# Shaping a minibinder for a ClbS/DfsB family protein

How does a small helical protein cover a surface where aromatic rings lie among charged and polar groups? Burying a ring tends to pay, whereas burying a polar group is costly unless it finds a partner. This is the problem posed by our target, a bacterial ClbS/DfsB family four-helix bundle protein.

Target sequence: MNVPQTKSELLLAIDKNFNKLISYLNAIPPELTLDNSMDGHCKGTEMSVRDLVSYLLGWNTLVVKWITSDGKGLPVNFPETGFKWNQLGLLAQKFYSDYSELDYNALITELEEVKDEIVKLIDGLTDDALYAKPWYTKWTMGRMISFNTSSPYANANGRLRKWAKNNSISLK

Starting binder, 66 residues: MRKLTPAEEERAEELLQHIDFIHHMLEENTNYSEKTRKEFRKSKGEAKKEAKAVKYGQDTSFLKKI

This is the structural model for those sequences.
């Protein structure tokens, strides 16, 4: 997959990969989304389809937090306040817990809403704000957004295809 | 490891976080192209080299051999 290098490419990549993701998620009967039958993000672990949605929702919510805090001139604690990059297993568990009271369809609705908020934030930024200079370490803002939106959507799409094949489920 | 100045400690932490960030990107997102994966590996290697320079290489005149 080509890495977006402009605002227009970033918005297109998000739209393409998210629309595919939602199409897949909507094709899955909700009762099948609770079974820990999908390979987890950590080697040797398993997760549910529901966990995958919660994971994406958590990360997309962090992207909104990063951009809005930065826009207000507030410090941004990457990846999240109280977490280091070597603690992402703990952060994933937090995401699974944070949304544990939502049913599957409510999770999808929340994910659509946070994705729409990310698109709105990008629309309010210039190409220069997104790509002209490093924002987190050597990475531009646009690159950090794609690392945590369009790329994870594409990865999730691949995970869902594998899971569906293994469980004889049509994603259409 | 020699005693680092506060500025060197801050830089070393930044480099460790950068390495950990790349490690997770490579482990958790398996659909990256080989070009993208090579870019991540190059950036990780550069960070490791600088971290070593902070801890040992800049210390050739000031730093103790460890």
């Amino acid at each position: 997959m080509n890495v977006p290098q402009t605002k227009s490419e970033l918005l297109l990549a998000i739209d393409k990969n998210f629309n595919k993701l939602i199409s897949y998620l909507n094709a899955i009967p909700p009762e099948l989304t609770l079974d820990n039958s999908m390979d987890g993000h950590c080697k040797g672990t398993e997760m549910s389809v529901r966990d995958l949605v919660s994971y994406l929702l958590g990360w997309n919510t962090l992207v909104v937090k990063w951009i809005t805090s930065d826009g207000k001139g507030l410090p941004v604690n990457f990846p999240e306040t109280g977490f280091k990059w070597n603690q992402l297993g703990l952060l994933a568990q937090k995401f699974y817990s944070d949304y544990s009271e939502l049913d599957y369809n409510a999770l999808i609705t929340e994910l659509e809403e946070v994705k729409d908020e990310i698109v709105k934030l990008i629309d309010g930024l210039t190409d220069d704000a997104l790509y002209a200079k490093p924002w987190y370490t050597k990475w531009t803002m646009g690159r950090m957004i794609s690392f945590n939106t369009s790329s994870p959507y594409a990865n999730a799409n691949g995970r869902l295809r594998k899971w569906a094949k293994n469980n004889s489920i049509s994603l259409k | 490891m020699r005693k680092l100045t506060p500025a060197e400690e801050e830089r070393a932490e930044e480099l460790l976080q950068h390495i950990d960030f790349i490690h997770h990107m490579l482990e958790e997102n398996t659909n990256y192209s080989e070009k993208t994966r090579k870019e991540f590996r190059k950036s990780k290697g550069e960070a490791k080299k600088e971290a070593k320079a902070v801890k040992y290489g800049q210390d050739t005149s000031f730093l103790k051999k460890i």

Every structure and outcome here is a computed prediction, untested by experiment. Each variant is made from the incumbent, the best design so far, and compared with it.

## 1. Position 29

For N to F at position 29, predicted binding is higher. The starting binder has no reliable pose, but the variant rests this loop residue against the target's P152 and N155. In this sequence, the ring plausibly supplies a nonpolar foothold. The variant becomes the incumbent.

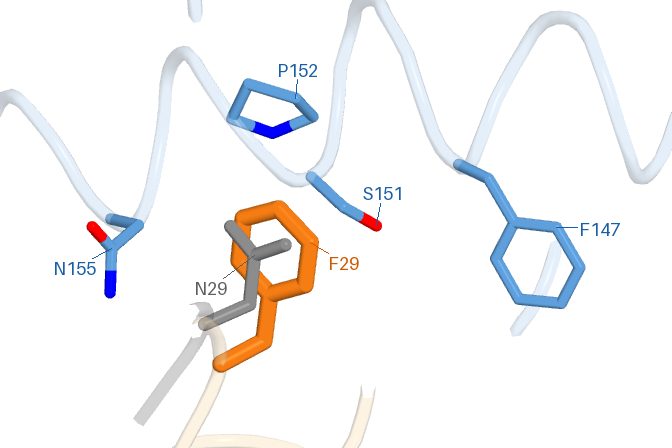
N to F at position 29 near target P152 and N155, with the old side chain gray, the new one orange and target residues blue. The close-ups each come from a single predicted structure, whose polar contacts are dashed; the text counts only contacts that most of the models share.

## 2. Positions 13, 28 and 40

If we introduce E to Y at position 13, E to H at 28 and F to Y at 40, we see looser predicted binding. In the incumbent, E13 forms a salt bridge with target K84, E28 hydrogen-bonds to target H41 and Y55, and F40 lies against target W139 and F147. The variant cannot be placed reliably, and any of the three changes could be responsible.

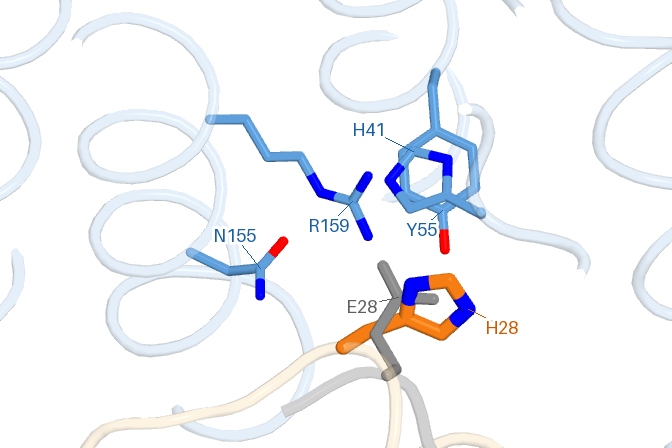
E to H at position 28, with target H41 and Y55.

## 3. Positions 13, 17 and 24

The computed outcome of E to A at position 13, Q to F at 17 and H to G at 24 is a large loss. These first-helix changes remove the charge that pairs with target K84, the amide that bonds to target W85's backbone and the ring that meets target L88. Glycine may also destabilize the helix. No dependable pose emerges.

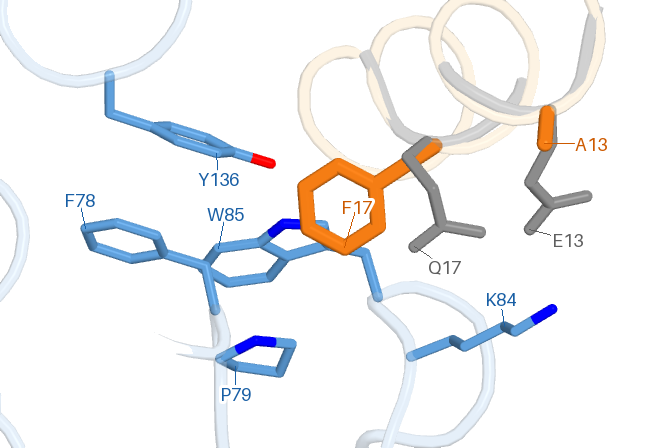
Q to F at position 17 and E to A at 13, overlaid on the incumbent's pose near target K84 and W85.

## 4. Position 28

For E to M at position 28, modelled binding is lower. Methionine has similar reach but cannot reproduce glutamate's hydrogen bonds to target H41 and Y55. The pose becomes uncertain, suggesting that this end of the first helix relies on polar pairing.

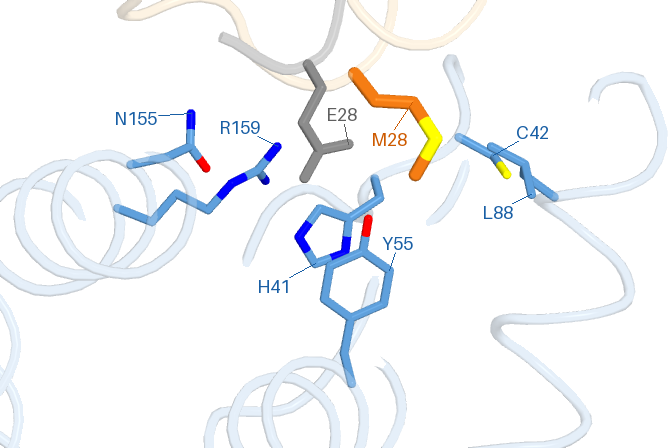
E to M at position 28, with target H41 and Y55.

## 5. Positions 24 and 31

With H to E at position 24 and N to L at 31, we see much looser predicted binding. The incumbent's H24 leans on target L88, while its N31 only grazes target M1 and A154. A charge beside leucine may be unfavorable, but the variant has no trustworthy pose and neither change is isolated.

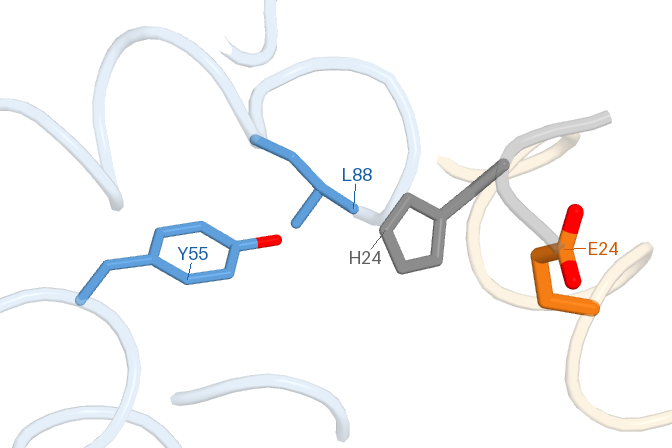
H to E at position 24, overlaid on the incumbent's pose near target Y55 and L88.

## 6. Position 21

The outcome of F to N at position 21 is a large loss in predicted engagement. The binder's F21 nestles among target W85, W139, M144 and F147. A small polar amide probably cannot fill this hydrophobic pocket, and the binder's placement becomes unclear.

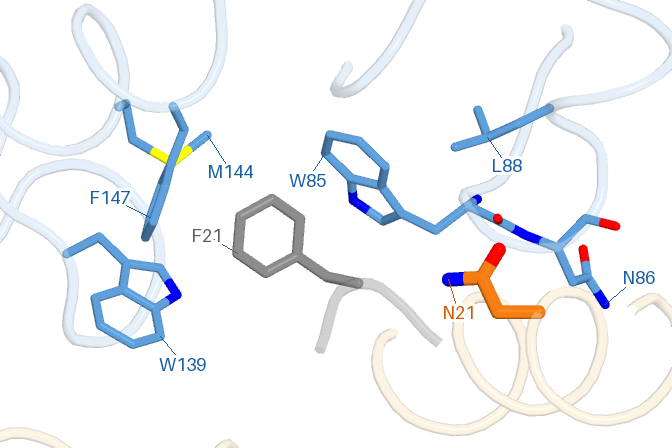
F to N at position 21, overlaid on the incumbent's pose among target W85, W139, M144 and F147.

## 7. Positions 13, 28 and 32

For E to D at positions 13 and 28, with Y to R at 32, expected binding is far lower. Aspartate keeps the charge but is one carbon shorter, so it may fall short of target K84, H41 and Y55. Arginine adds a charge where tyrosine only brushes target F147 and S151. Without a reliable pose, the cause stays open.

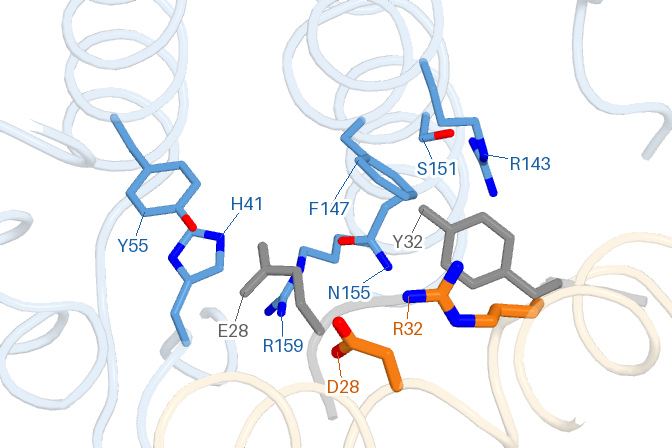
E to D at position 28 and Y to R at 32, overlaid on the incumbent's pose near target H41, Y55, F147 and S151.

## 8. Positions 20 and 43

If we introduce D to Y at position 20 and S to A at 43, we see much tighter predicted binding. The binder's D20 touches target W85, whereas Y20 covers N86 too. In the second helix, serine hardly reaches target K138, but alanine settles against both K138 and W139. The binder's H18 also gains a hydrogen bond to target W139, and its F21 reaches target Y136, suggesting a closer overall fit. Both changes carry forward.

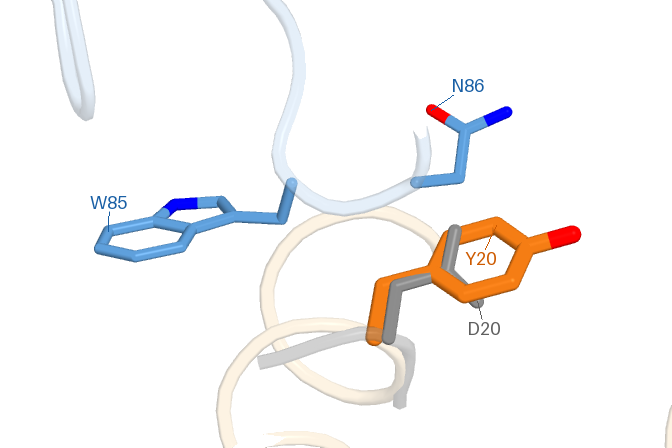
D to Y at position 20, with target W85 and N86.

## 9. Position 31

The modelled outcome of N to A at position 31 is a loss. This loop residue keeps its backbone hydrogen bond with target M1, so local contacts do not explain the result. Farther away, the binder's E39 and A43 lose contact with target W139 and K138 respectively, perhaps because the second helix shifts.

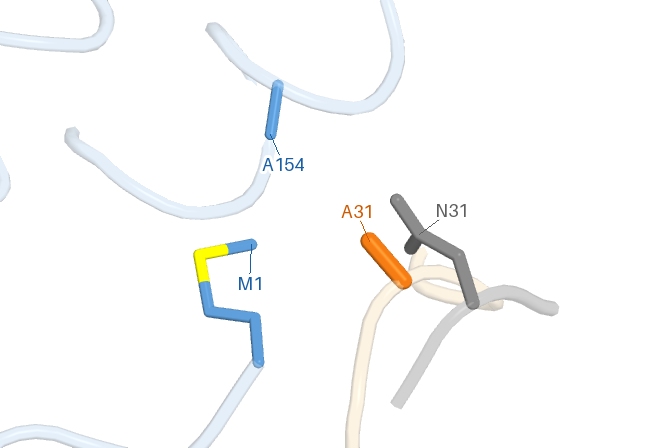
N to A at position 31, with target M1 and A154.

## 10. Position 43

For A to S at position 43, predicted binding is far lower. Alanine's fit against target K138 and W139 dwindles to a glancing touch on K138, and the binder's H18 and F21 lose contacts too. This reversal isolates the value of A43: a hydroxyl seems poorly suited to this snug spot beside tryptophan.

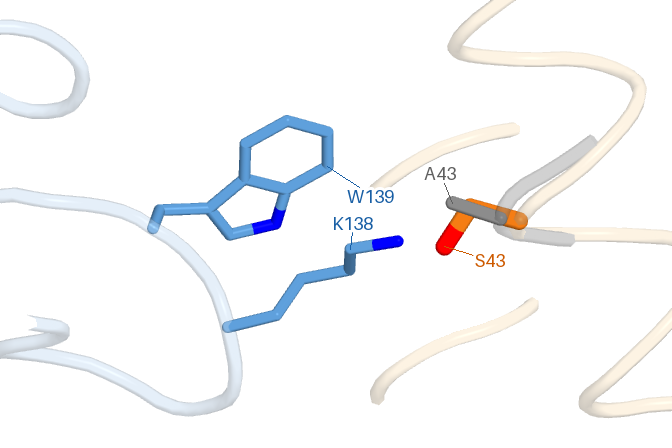
A to S at position 43, with target K138 and W139.

## 11. Position 29

With F to L at position 29, we see looser computed binding. The incumbent's ring spans target S151, P152 and N155, while leucine reaches only P152. Hydrophobic character alone apparently does not replace the broad ring.

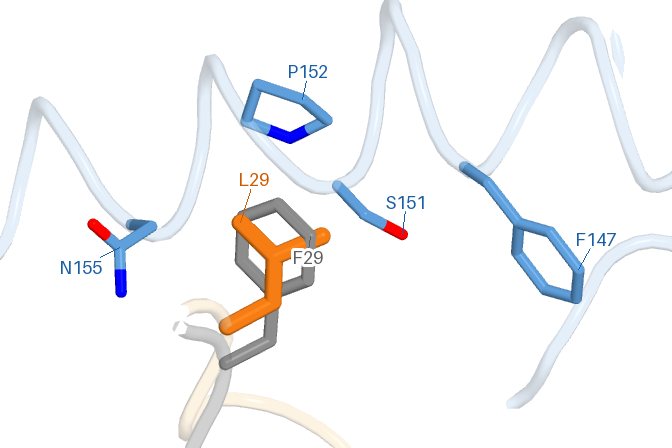
F to L at position 29, with target S151, P152 and N155.

## 12. Positions 20, 22 and 39

The predicted outcome of Y to L at position 20, I to M at 22 and E to D at 39 is a large loss. Leucine still meets target W85 and N86, and methionine still meets target W139. Aspartate, however, loses glutamate's salt bridge to target R143 and its contact with W139. The shortened acid is a reasonable suspect, though it is not tested alone.

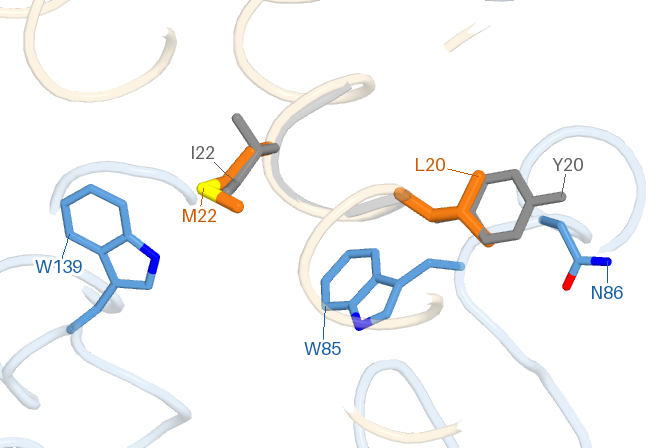
Y to L at position 20 and I to M at 22, with target W85, N86 and W139.

## 13. Position 32

For Y to W at position 32, modelled binding is steady. Both residues touch target V3 and hydrogen-bond to target S151, and tryptophan trades target M1 for F147. The loop seems to accept either polar aromatic. The incumbent stays, keeping Y32.

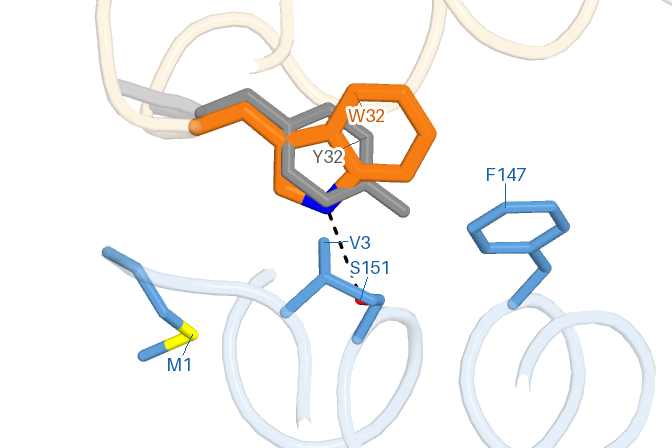
Y to W at position 32, with target M1, V3, F147 and S151.

## 14. Positions 25, 29 and 39

If we introduce M to K at position 25, F to L at 29 and E to I at 39, we see looser predicted binding. Lysine keeps methionine's contact with target F147 and adds hydrogen bonds to that residue's backbone and to target N148. However, leucine finds no lasting contact and isoleucine cannot pair with target R143. Those losses may outweigh the new bonds.

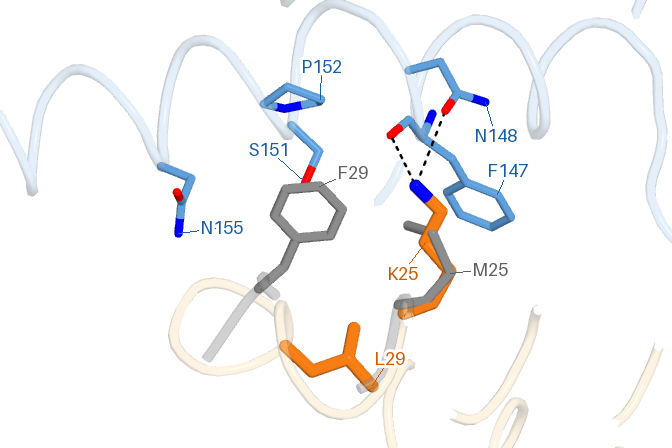
F to L at position 29 and M to K at 25, with target F147, N148 and P152.

## 15. Position 29

The computed outcome of F to I at position 29 is a loss. Isoleucine touches target S151, P152 and N155, just as phenylalanine does. The cost may be indirect, since target W139 loses its hydrogen bond with the binder's H18 and its contact with the binder's I22.

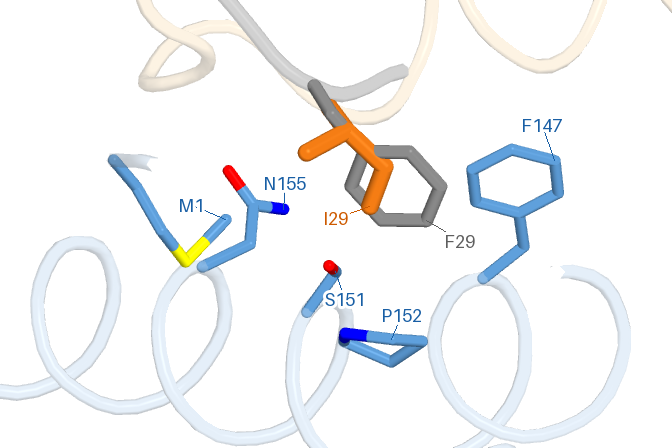
F to I at position 29, with target S151, P152 and N155.

## 16. Positions 29, 32 and 36

For F to N at position 29, Y to F at 32 and T to F at 36, expected binding is lower. Asparagine hydrogen-bonds to target S151 but gives up P152 and N155. Position 32 loses its hydroxyl and its bond to target S151, while position 36 still touches target V3. The binder's loop also loses backbone bonds to target M1, so it may be less well seated.

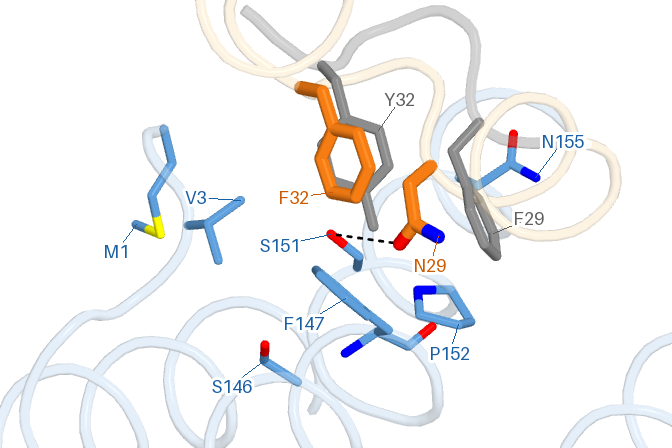
Y to F at position 32 and F to N at 29, with target M1, V3, F147 and S151.

## 17. Positions 18, 25 and 29

If we introduce H to E at position 18, M to Q at 25 and F to N at 29, we see tighter predicted binding. Glutamate still touches target T137 but lacks histidine's hydrogen bonds to T137 and W139 and its contact with K138. Glutamine lies on target F147 as methionine does, and asparagine retains only target S151. These sparser contacts do not explain the gain, and no single change can take the credit. All three carry forward.

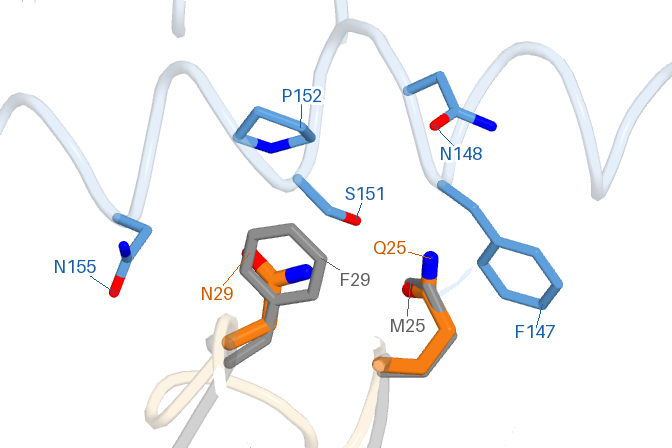
F to N at position 29 and M to Q at 25, with target F147, S151, P152 and N155.

## The resulting design

Variant 17 is the best overall, with predicted binding far above the start. It differs from the start by H to E at position 18, D to Y at 20, M to Q at 25 and S to A at 43. Position 29 is asparagine again.

Final binder: MRKLTPAEEERAEELLQEIYFIHHQLEENTNYSEKTRKEFRKAKGEAKKEAKAVKYGQDTSFLKKI

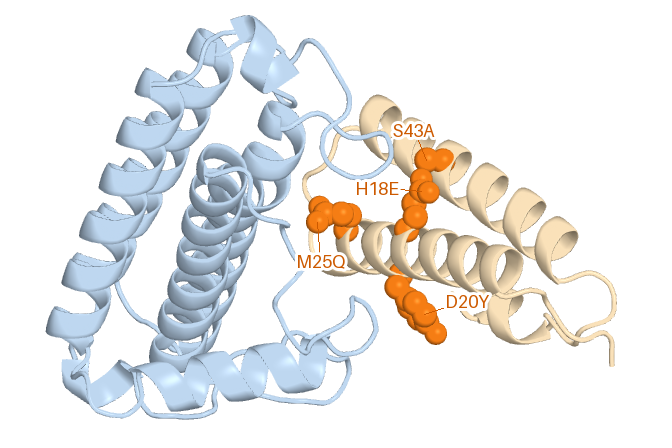
The whole final complex, with the target pale blue, the binder pale orange and side chains that differ from the start as orange spheres.

## What this target wants

The predictions favor a nonpolar center, with the binder's F21 among target W85, Y136, W139, M144 and F147, and its small A43 against target K138 and W139. A single polar replacement at either position is very costly. The binder's Y20, I22 and F40 extend the packing over the target's rings, although their contributions are not isolated.

Around that center, the predictions favor polar side chains with enough reach: the binder's E13 for target K84, Q17 for target W85 and N86, E28 for target Y55, and E39 for target R143. Of these, only E28 is tested alone. Every variant that shortens these acids or replaces the binder's H24 fares far worse, always alongside other changes.

In the binder's loop, the predictions prefer asparagine to alanine at 31 and accept tyrosine or tryptophan at 32. Position 29 depends on its company: phenylalanine wins every single-change comparison, yet the best design combines N29 with E18 and Q25. The predictions argue against leucine or isoleucine there, methionine at 28 and, most clearly, asparagine at 21 or serine at 43.